# Reading a binder interface, one substitution at a time

A tryptophan is the most distinctive residue of the site explored here: a broad aromatic side chain with arginines, glutamates and small hydrophobic residues around it. The target is the polymerase beta nucleotidyltransferase domain-containing protein from Alphaproteobacteria, and the sequence shown may be one domain of it. The binder is a small helical protein.

Every structure below is modelled, and every effect on binding is a computer's judgment of the predicted interface, not a laboratory result.

Target sequence: MTVWLRAAMAGATANLQTAFLFGSAIDPKAVARDIDIVLVTKEGAGEKGWHAIRDWRDRLAVDFEERFHMPLSAMVVTPSEWAEIDGVVVREREVLI

Starting binder: FDVRYDFLKTLLTIVKAADKTGDVERALREIDAAYDYARSEYPDKAYLFPFHYRMARKHVERLQ

Predicted structure:
Amino acid sequence: MTVWLRAAMAGATANLQTAFLFGSAIDPKAVARDIDIVLVTKEGAGEKGWHAIRDWRDRLAVDFEERFHMPLSAMVVTPSEWAEIDGVVVREREVLI
Amino acid sequence: FDVRYDFLKTLLTIVKAADKTGDVERALREIDAAYDYARSEYPDKAYLFPFHYRMARKHVERLQ
Repeated sequence: MTVWLRAAMAGATANLQTAFLFGSAIDPKAVARDIDIVLVTKEGAGEKGWHAIRDWRDRLAVDFEERFHMPLSAMVVTPSEWAEIDGVVVREREVLI
Repeated sequence: FDVRYDFLKTLLTIVKAADKTGDVERALREIDAAYDYARSEYPDKAYLFPFHYRMARKHVERLQ
């Protein structure tokens, strides 16, 4: 699962700065019903870069659900949005890239 | 694009209040209302809001 996600993110290329796995997927006591990911765009990527990552994410989510039979809940955020959610909504996480 | 950031900040205010009070039902109502408002105000940008909405809702639901 994470190996597949990391390989897929190599294709996200010029606009993706980092990505995190979080939520029930990283909780050893939880049974995950979906996979929670935060996708952080590069600084300076702007609205155009955000749209590019969102379009790529939409395709990834289809491929993920087909492959693993689980919904992919991937949120695409700018670095300033990430600064707002870090430590509030997203606390424990695993770095994907 | 700023409306997406404004929506996120609104949701985080609700989430932070729920973390302190434990009033999950109120927080869920406020999150749903904020989502409805954002889509009503910016119907041509409604695609910007669903994942922030879903993430905030899941966070608050886990407090139950």

The tryptophan is the target's Trp50. It shares a helix with Glu47, His51, Arg54 and Arg57. Another helix offers Glu81, Glu84 and Ile85, strand residues such as Met75 and Val77 add a hydrophobic surface, and Asp34 and Asp36 add negative charge. The binder meets all this mostly with its first and third helices. On helix 1, its Arg4 lies against Trp50 and forms a salt bridge with Glu81. On helix 3, its Lys58 pairs with Asp34 and Asp36.

Each round tests substitutions on the incumbent, the best design so far. Try to guess each answer before reading on.

## Phenylalanine 51 to aspartate, histidine 52 to phenylalanine

What happens when these helix 3 neighbors on the binder change together? Predicted binding is stronger, and both substitutions are carried forward. The old Phe51 packed on the target's Arg57, Ala74 and Met75. Asp51 instead forms a salt bridge with Arg57 and a hydrogen bond to the backbone of Val76. His52 made only slight contact, whereas Phe52 packs on Val77 and Glu81. A plausible reading is that an acid suits the arginine and an aromatic ring suits the valine, though the pair can't be separated.

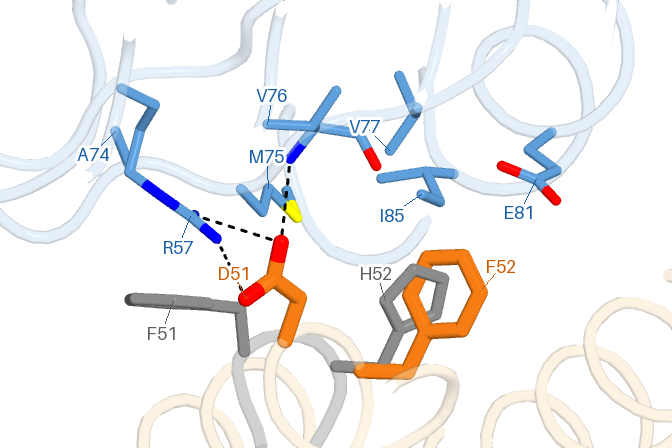
Phenylalanine 51 to aspartate and histidine 52 to phenylalanine, with the old side chains gray, the new ones orange and target residues including Arg57, Met75, Val76 and Val77 blue. The close-ups each come from a single predicted structure, whose polar contacts are dashed; the text follows the consensus of the predictions, so the two can differ.

## Lysine 9 to arginine

Does it matter which positive side chain sits at position 9 on the binder's helix 1? Predicted binding is about the same, so the incumbent keeps its lysine. Lys9 packs on the target's Glu84 and forms a salt bridge with it, while Arg9 has no lasting contact. Since losing the salt bridge changes so little, it probably contributes little here.

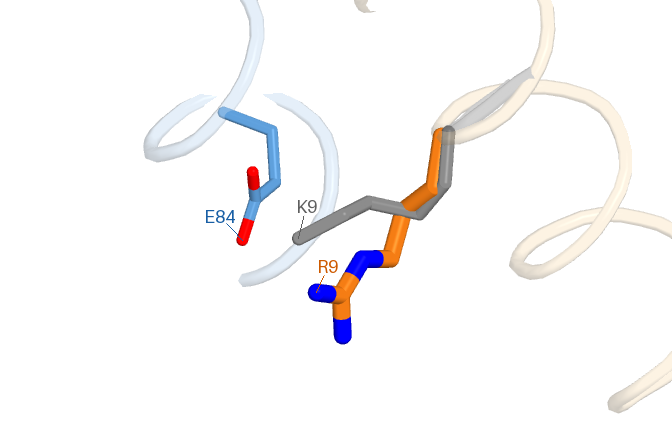
Lysine 9 to arginine, shown beside the target's Glu84.

## Valine 15 to alanine, phenylalanine 52 to glutamine

What if helix 1 of the binder gets a smaller side chain at position 15 while helix 3 gets a polar one at position 52? Predicted binding is weaker, and neither substitution is kept. Val15 only grazed the target's Val88 and Val89, and Ala15 loses even that. Phe52 packed on Val77 and Glu81; Gln52 just brushes Glu81. Less hydrophobic contact may be the reason, but the round can't say which position matters more.

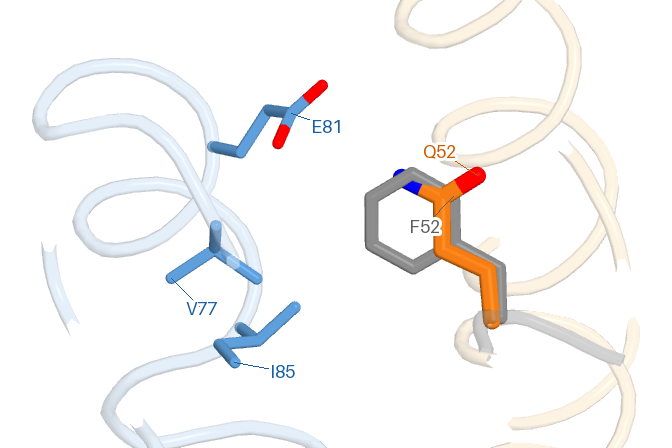
Phenylalanine 52 to glutamine, with the target's Val77, Glu81 and Ile85.

## Phenylalanine 1 to tryptophan, arginine 4 to tyrosine

Could larger or flatter aromatics do better near the target's tryptophan? With both substitutions in place, predicted binding is weaker, and the incumbent stands. Phe1, in the loop before helix 1, packed on the target's Glu47, Trp50 and Thr78; Trp1 finds no steady contact. Tyr4 still packs on Trp50 and Glu81 but gives up Arg4's salt bridge with Glu81 and its hydrogen bond to the Val76 backbone. The lost charge pairing likely hurts, though the loss at position 1 is mixed in.

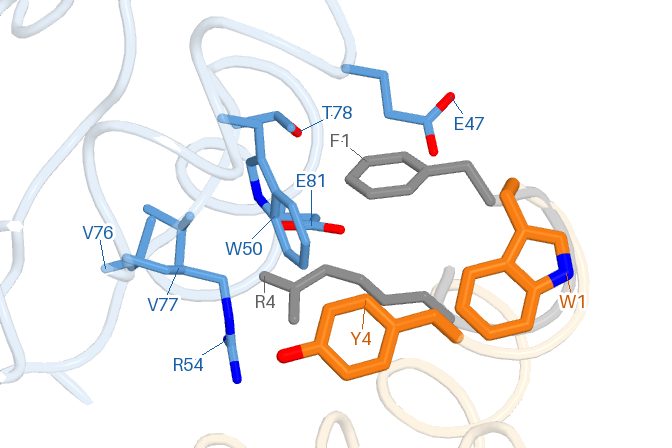
Phenylalanine 1 to tryptophan and arginine 4 to tyrosine, near the target's Glu47, Trp50, Val76 and Glu81.

## Methionine 55 to tyrosine, histidine 59 to valine

How does the far end of the binder's helix 3 take a bulkier residue at 55 and a smaller one at 59? Predicted binding is weaker, so both original residues stay. Met55 packed on the target's Met75, Ile85 and Val89; Tyr55 keeps the first two but swaps Val89 for Phe22. Val59 still packs on Val89 and adds Val90. Elsewhere, the binder's Asp19 loses its salt bridge with Arg91. Perhaps the rigid ring fits less well than flexible methionine, but the contacts are too mixed to settle it.

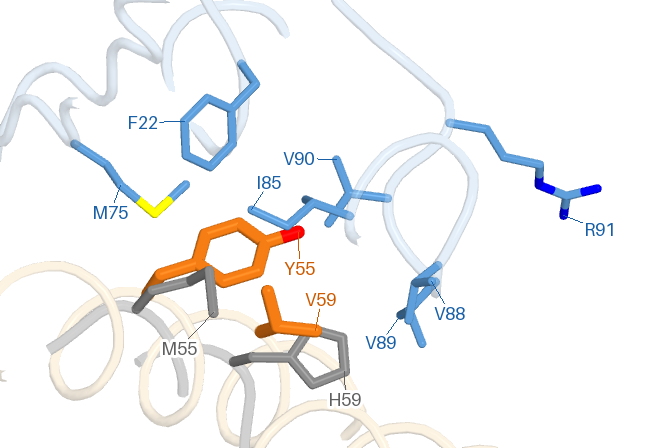
Methionine 55 to tyrosine and histidine 59 to valine, with target residues including Met75, Ile85, Val89 and Arg91.

## Tyrosine 5 to methionine, tyrosine 47 to glutamate

Can the binder spare two tyrosines, one on helix 1 and one on helix 3? Predicted binding is stronger, and Met5 and Glu47 join the incumbent. Tyr5 packed on the target's Glu81 and Glu84 and hydrogen-bonded to Glu84. Met5 lacks that bond but packs on Ser80 as well as both glutamates. Tyr47 lay against Trp50 and His51, while the binder's new Glu47 packs on His51 and Arg54. An acid near Arg54 is a sensible charge match, but the two effects aren't isolated.

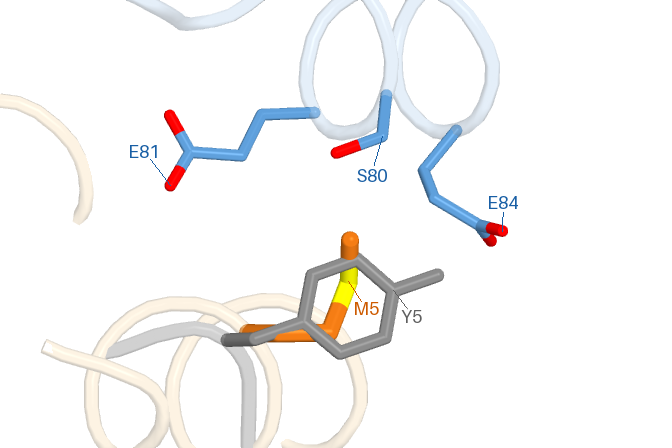
Tyrosine 5 to methionine, beside the target's Ser80, Glu81 and Glu84.

## Lysine 58 to arginine, histidine 59 to valine

If position 58 on helix 3 keeps its positive charge, and 59 becomes valine, is anything lost? Predicted binding is much weaker, and the incumbent remains. Arg58 retains the salt bridges with the target's Asp34 and Asp36 but not Lys58's hydrogen bond to Ser73. Val59 packs on Val89 just as His59 did. Contacts from the binder's Lys16 to Val88 and Asp19 to Arg91 also vanish. Arginine's different shape may fit this pocket of polar partners less well, yet the listed contacts hardly account for so large a drop.

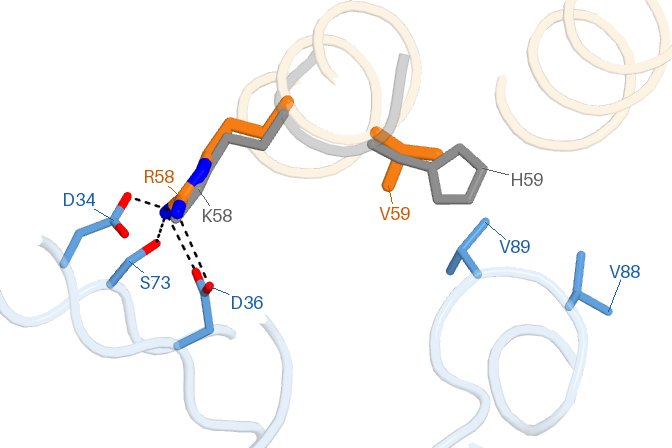
Lysine 58 to arginine and histidine 59 to valine, with the target's Asp34, Asp36, Ser73 and Val89.

## Glutamate 47 to isoleucine, lysine 58 to glutamine

What does helix 3 of the binder do without charge at either position? Predicted binding is weaker, and both charged residues are retained. Glu47 packed on the target's His51 and Arg54; Ile47 touches only Arg54. Lys58 had salt bridges with Asp34 and Asp36 plus a hydrogen bond to Ser73, and Gln58 reduces all three to glancing contact. Uncharged side chains cannot form salt bridges, which probably explains part of the loss, without dividing it between the positions.

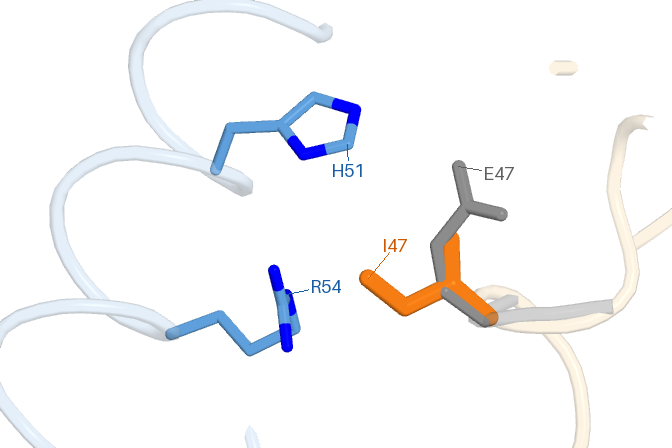
Glutamate 47 to isoleucine, with the target's His51 and Arg54.

## Valine 15 to asparagine, lysine 16 to glutamate

Would polar and acidic residues serve at this stretch of helix 1? Predicted binding is weaker, so valine and lysine stay. Asn15 brushes the target's Val89 but no longer Val88. Lys16 packed on Val88, and Glu16 has no steady contact. The binder also loses Asp19's salt bridge with Arg91 and Lys58's hydrogen bond to Ser73. Asparagine's polarity is a poor match for valines, which may contribute.

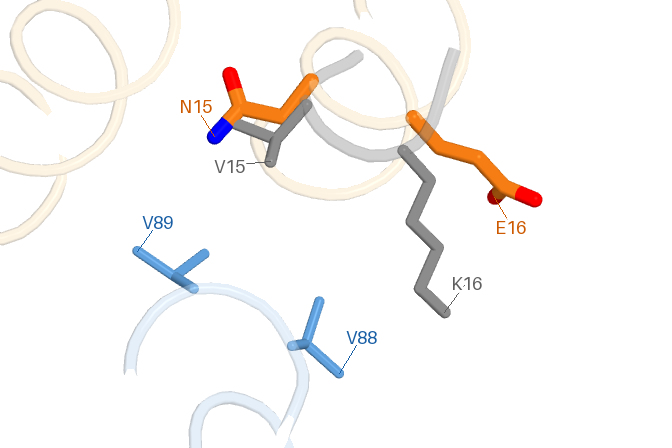
Valine 15 to asparagine and lysine 16 to glutamate, near the target's Val88 and Val89.

## Glutamate 47 to glutamine, histidine 59 to methionine

Glutamine is nearly the shape of glutamate without the charge; what follows when it takes position 47 and methionine takes 59? Predicted binding is much weaker, and the incumbent is unchanged. Yet Gln47 packs on the target's His51 and Arg54 as before, and Met59 still packs on Val89. The binder's Asp19 loses its salt bridge with Arg91, and its Met55 loses Ile85. Missing negative charge near Arg54 may matter, but the contacts don't explain the size of the drop.

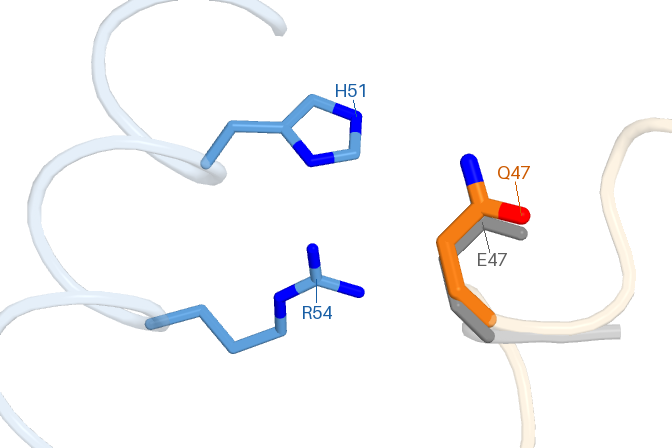
Glutamate 47 to glutamine, with the target's His51 and Arg54.

## Phenylalanine 1 to methionine, valine 15 to isoleucine

Suppose the leading loop trades its ring for a flexible chain, and helix 1 gains a little bulk at 15. Where does that leave the binder? Predicted binding is stronger, and both substitutions are carried forward. The contacts don't show why: Met1 packs only on the target's Glu47, where Phe1 also reached Trp50 and Thr78, and Ile15 grazes Val88 and Val89 just as Val15 did.

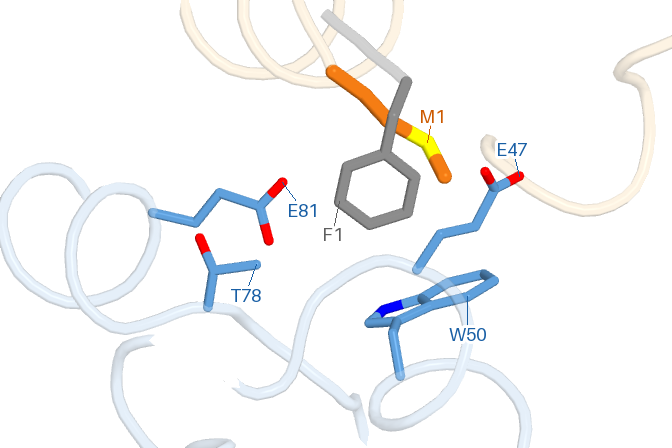
Phenylalanine 1 to methionine, with the target's Glu47, Trp50, Thr78 and Glu81.

## Arginine 4 to glutamate, methionine 55 to aspartate

What if two contact positions on the binder, one on each main helix, both turn acidic? Predicted binding is much weaker, and the incumbent holds. Arg4 had packed on the target's Trp50 and Glu81, with a salt bridge to Glu81 and a hydrogen bond to the Val76 backbone. Met55 had packed on Met75, Ile85 and Val89. The model can't place the variant reliably, so its new contacts are unreadable. An acid facing Glu81 and another among hydrophobic residues would both be expected to hurt.

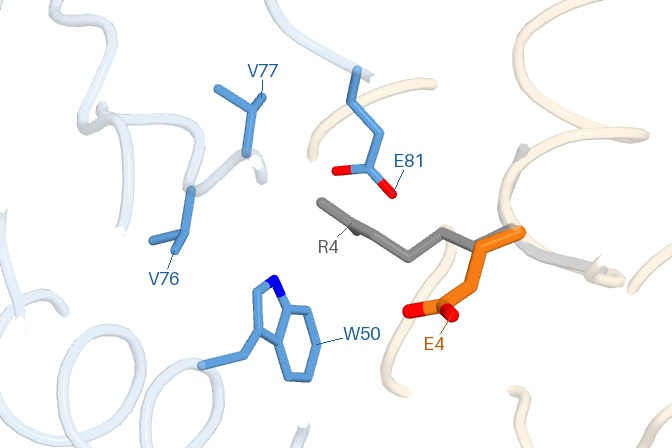
Arginine 4 to glutamate, laid onto the earlier design's pose, with the target's Trp50, Val76, Val77 and Glu81.

## Glutamate 47 to tyrosine, aspartate 51 to leucine

Does helix 3 of the binder need its acids at 47 and 51? Exchanging both leaves predicted binding much weaker, so they stay. Glu47 packed on the target's Arg54; Asp51 had a salt bridge with Arg57, contact with Met75 and a hydrogen bond to the Val76 backbone. No trustworthy placement emerges for the variant. Leucine can supply neither the charge nor the hydrogen bond of Asp51, a likely part of the loss.

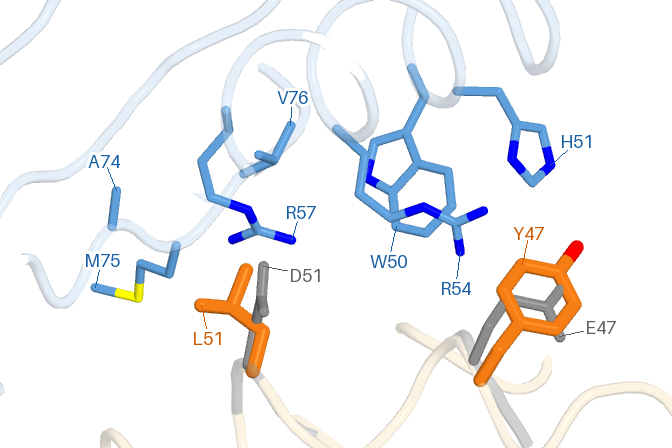
Glutamate 47 to tyrosine and aspartate 51 to leucine, laid onto the earlier design's pose, with target residues including Arg54, Arg57, Met75 and Val76.

## Arginine 4 to glutamate, phenylalanine 52 to tryptophan

Can a larger aromatic at 52 make up for reversed charge at 4? Predicted binding is much weaker, and the incumbent carries on. Trp52 actually gains contact, packing on the target's Met75 and Ile85 as well as Val77 and Glu81. But Glu4 sits near the like-charged Glu81, and the binder's Asp51 loses Met75 and its hydrogen bond to the Val76 backbone. Repulsion between the acids is the simplest inference, and extra packing doesn't rescue the pair.

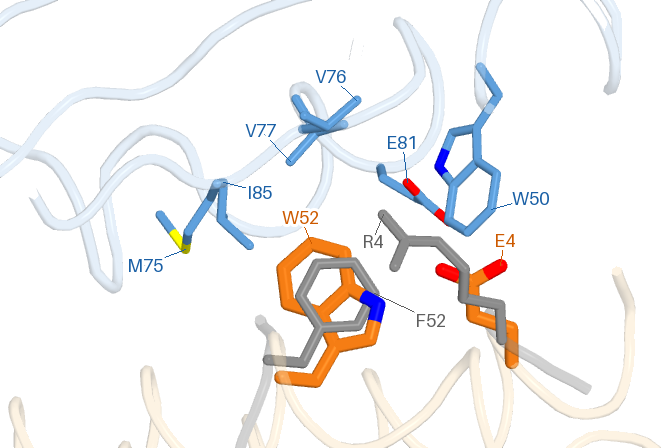
Arginine 4 to glutamate and phenylalanine 52 to tryptophan, with target residues including Trp50, Met75, Val77 and Glu81.

## Arginine 4 to glutamate, phenylalanine 52 to alanine

And if position 52 shrinks instead, with the same acid at 4? Predicted binding is again much weaker, and nothing is adopted. Arg4's charge pairing with the target's Glu81 is no longer possible, and Phe52's packing on Val77 and Glu81 is put at risk by the tiny alanine. The model offers no dependable pose to check. Wrong charge and lost bulk both fit the result.

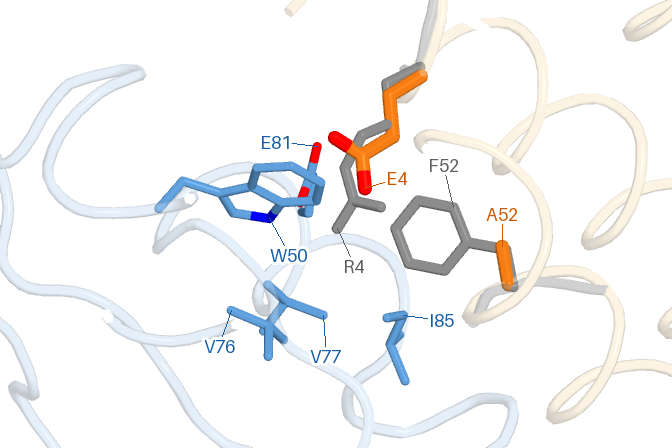
Arginine 4 to glutamate and phenylalanine 52 to alanine, laid onto the earlier design's pose, with the target's Trp50, Val77, Glu81 and Ile85.

## Arginine 4 to tyrosine, aspartate 51 to methionine

How does the interface fare with an uncharged residue at each of these positions? Predicted binding is much weaker, and Arg4 and Asp51 remain. They had formed salt bridges with the target's Glu81 and Arg57 respectively, and each hydrogen-bonded to the Val76 backbone. The variant's placement is too uncertain to interpret. Neither newcomer carries the charge those salt bridges require, which is a reasonable, if partial, explanation.

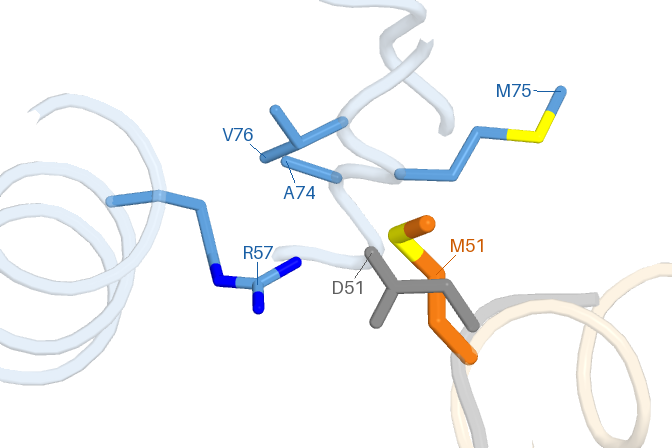
Aspartate 51 to methionine, laid onto the earlier design's pose, with the target's Arg57, Ala74, Met75 and Val76.

## Leucine 8 to valine

How much can one slightly shorter side chain on the binder's helix 1 matter? Predicted binding is much weaker, and leucine stays. Leu8 packed on the target's Glu81, Glu84 and Ile85; Val8 barely reaches them. The binder's Met55 also loses Ile85, and His59 loses Val89. Nothing else was changed, so the effect belongs to this substitution, probably because valine is too short to fill the space.

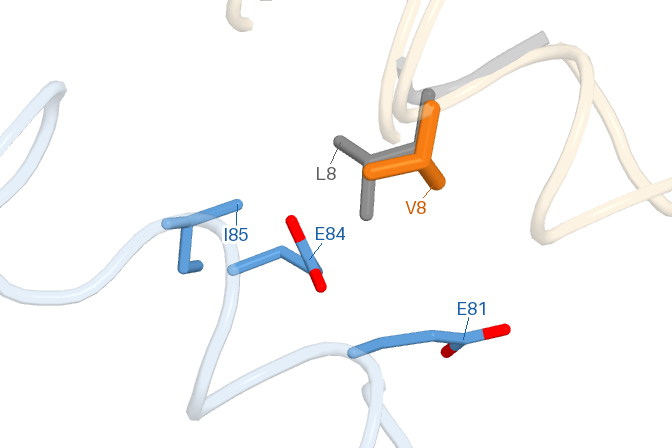
Leucine 8 to valine, with the target's Glu81, Glu84 and Ile85.

## Aspartate 2 to proline

Can a position with no steady target contact still make a difference? Predicted binding is stronger, and Pro2 is carried forward. At the start of helix 1, neither Asp2 nor Pro2 holds on to the target. Nearby, the binder's Met1 now also packs on Trp50, and Phe52 adds Ile85, although its Glu47 comes close to the target's own, like-charged Glu47. Proline's stiffness may steady the chain here, but the contacts don't prove it.

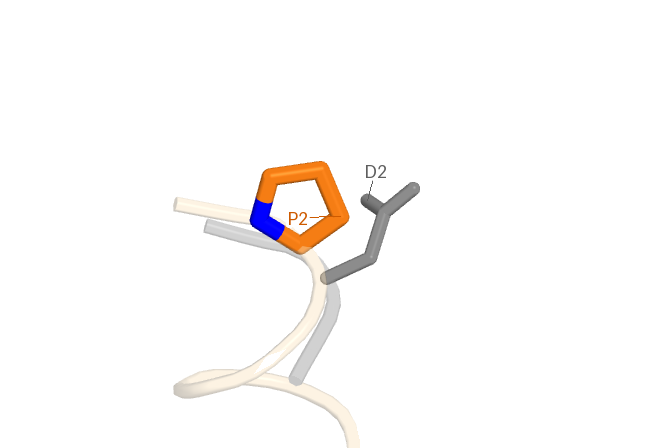
Aspartate 2 to proline, with no target residue close enough to be drawn.

## Leucine 8 to phenylalanine, phenylalanine 52 to tyrosine

What comes of a bulkier residue at 8 and one added hydroxyl at 52? Predicted binding is much weaker, and the incumbent is kept. Phe8 still packs on the target's Glu81, Glu84 and Ile85. Tyr52 gains a hydrogen bond to Glu81 but loses Val77 and Ile85. Meanwhile the binder's Met1 lets go of Glu47 and Trp50, and Arg4 loses its hydrogen bond to the Val76 backbone. A ring may be too bulky at 8, though Tyr52's lost hydrophobic contact could weigh as much.

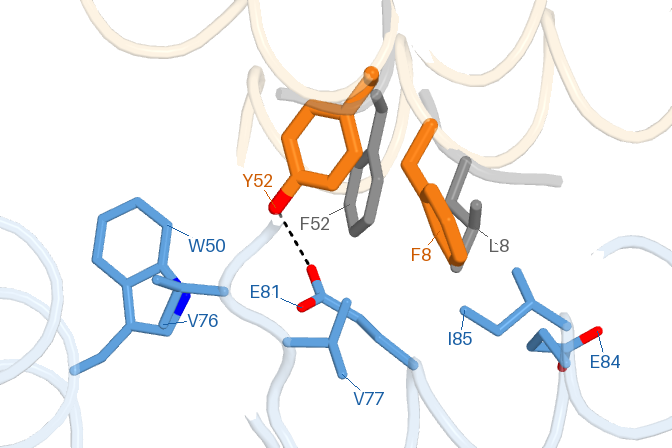
Leucine 8 to phenylalanine and phenylalanine 52 to tyrosine, with target residues including Trp50, Val77, Glu81 and Ile85.

## The final design

The overall best is the incumbent holding Met1, Pro2, Met5, Ile15, Glu47, Asp51 and Phe52. Its predicted binding is much stronger than the starting design's, and its modelled interface is confident.

Final binder: MPVRMDFLKTLLTIIKAADKTGDVERALREIDAAYDYARSEYPDKAELFPDFYRMARKHVERLQ

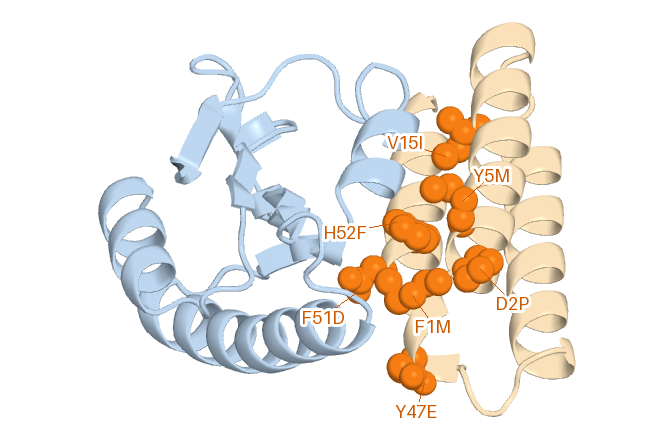
The whole complex, with the target pale blue, the binder pale orange and the side chains that differ from the start as orange spheres.

## What this target wants from a binder

The predictions favor matched charge around a hydrophobic center. At position 4 they favor arginine, which reaches Trp50, Glu81 and the Val76 backbone; tyrosine and glutamate both fare worse, always alongside another substitution. At 51 they favor aspartate, facing Arg57, over the hydrophobic residues tried. Glutamate at 47 also does best, near His51 and Arg54, and lysine at 58 suits Asp34, Asp36 and Ser73 better than arginine or glutamine, though each of those comparisons is shared with a second change.

Between the charges, the predictions favor side chains of the right size. Leucine at 8 has the clearest support, since valine alone costs much. Phenylalanine at 52 outdoes smaller, polar and larger replacements, and methionine at 55 outdoes tyrosine and aspartate, again in paired tests. Histidine at 59 is best left alone, for reasons the contacts don't reveal.

What to avoid, by these predictions, is an acid facing Glu81, a neutral residue where a salt bridge belongs, and added bulk for its own sake. More contact isn't always better: the tryptophan at 52 touched more of the target, in a design predicted to bind much more weakly. Nor does every contact count, as lysine 9 suggests, and proline 2 shows that a residue away from the target can still shift the prediction.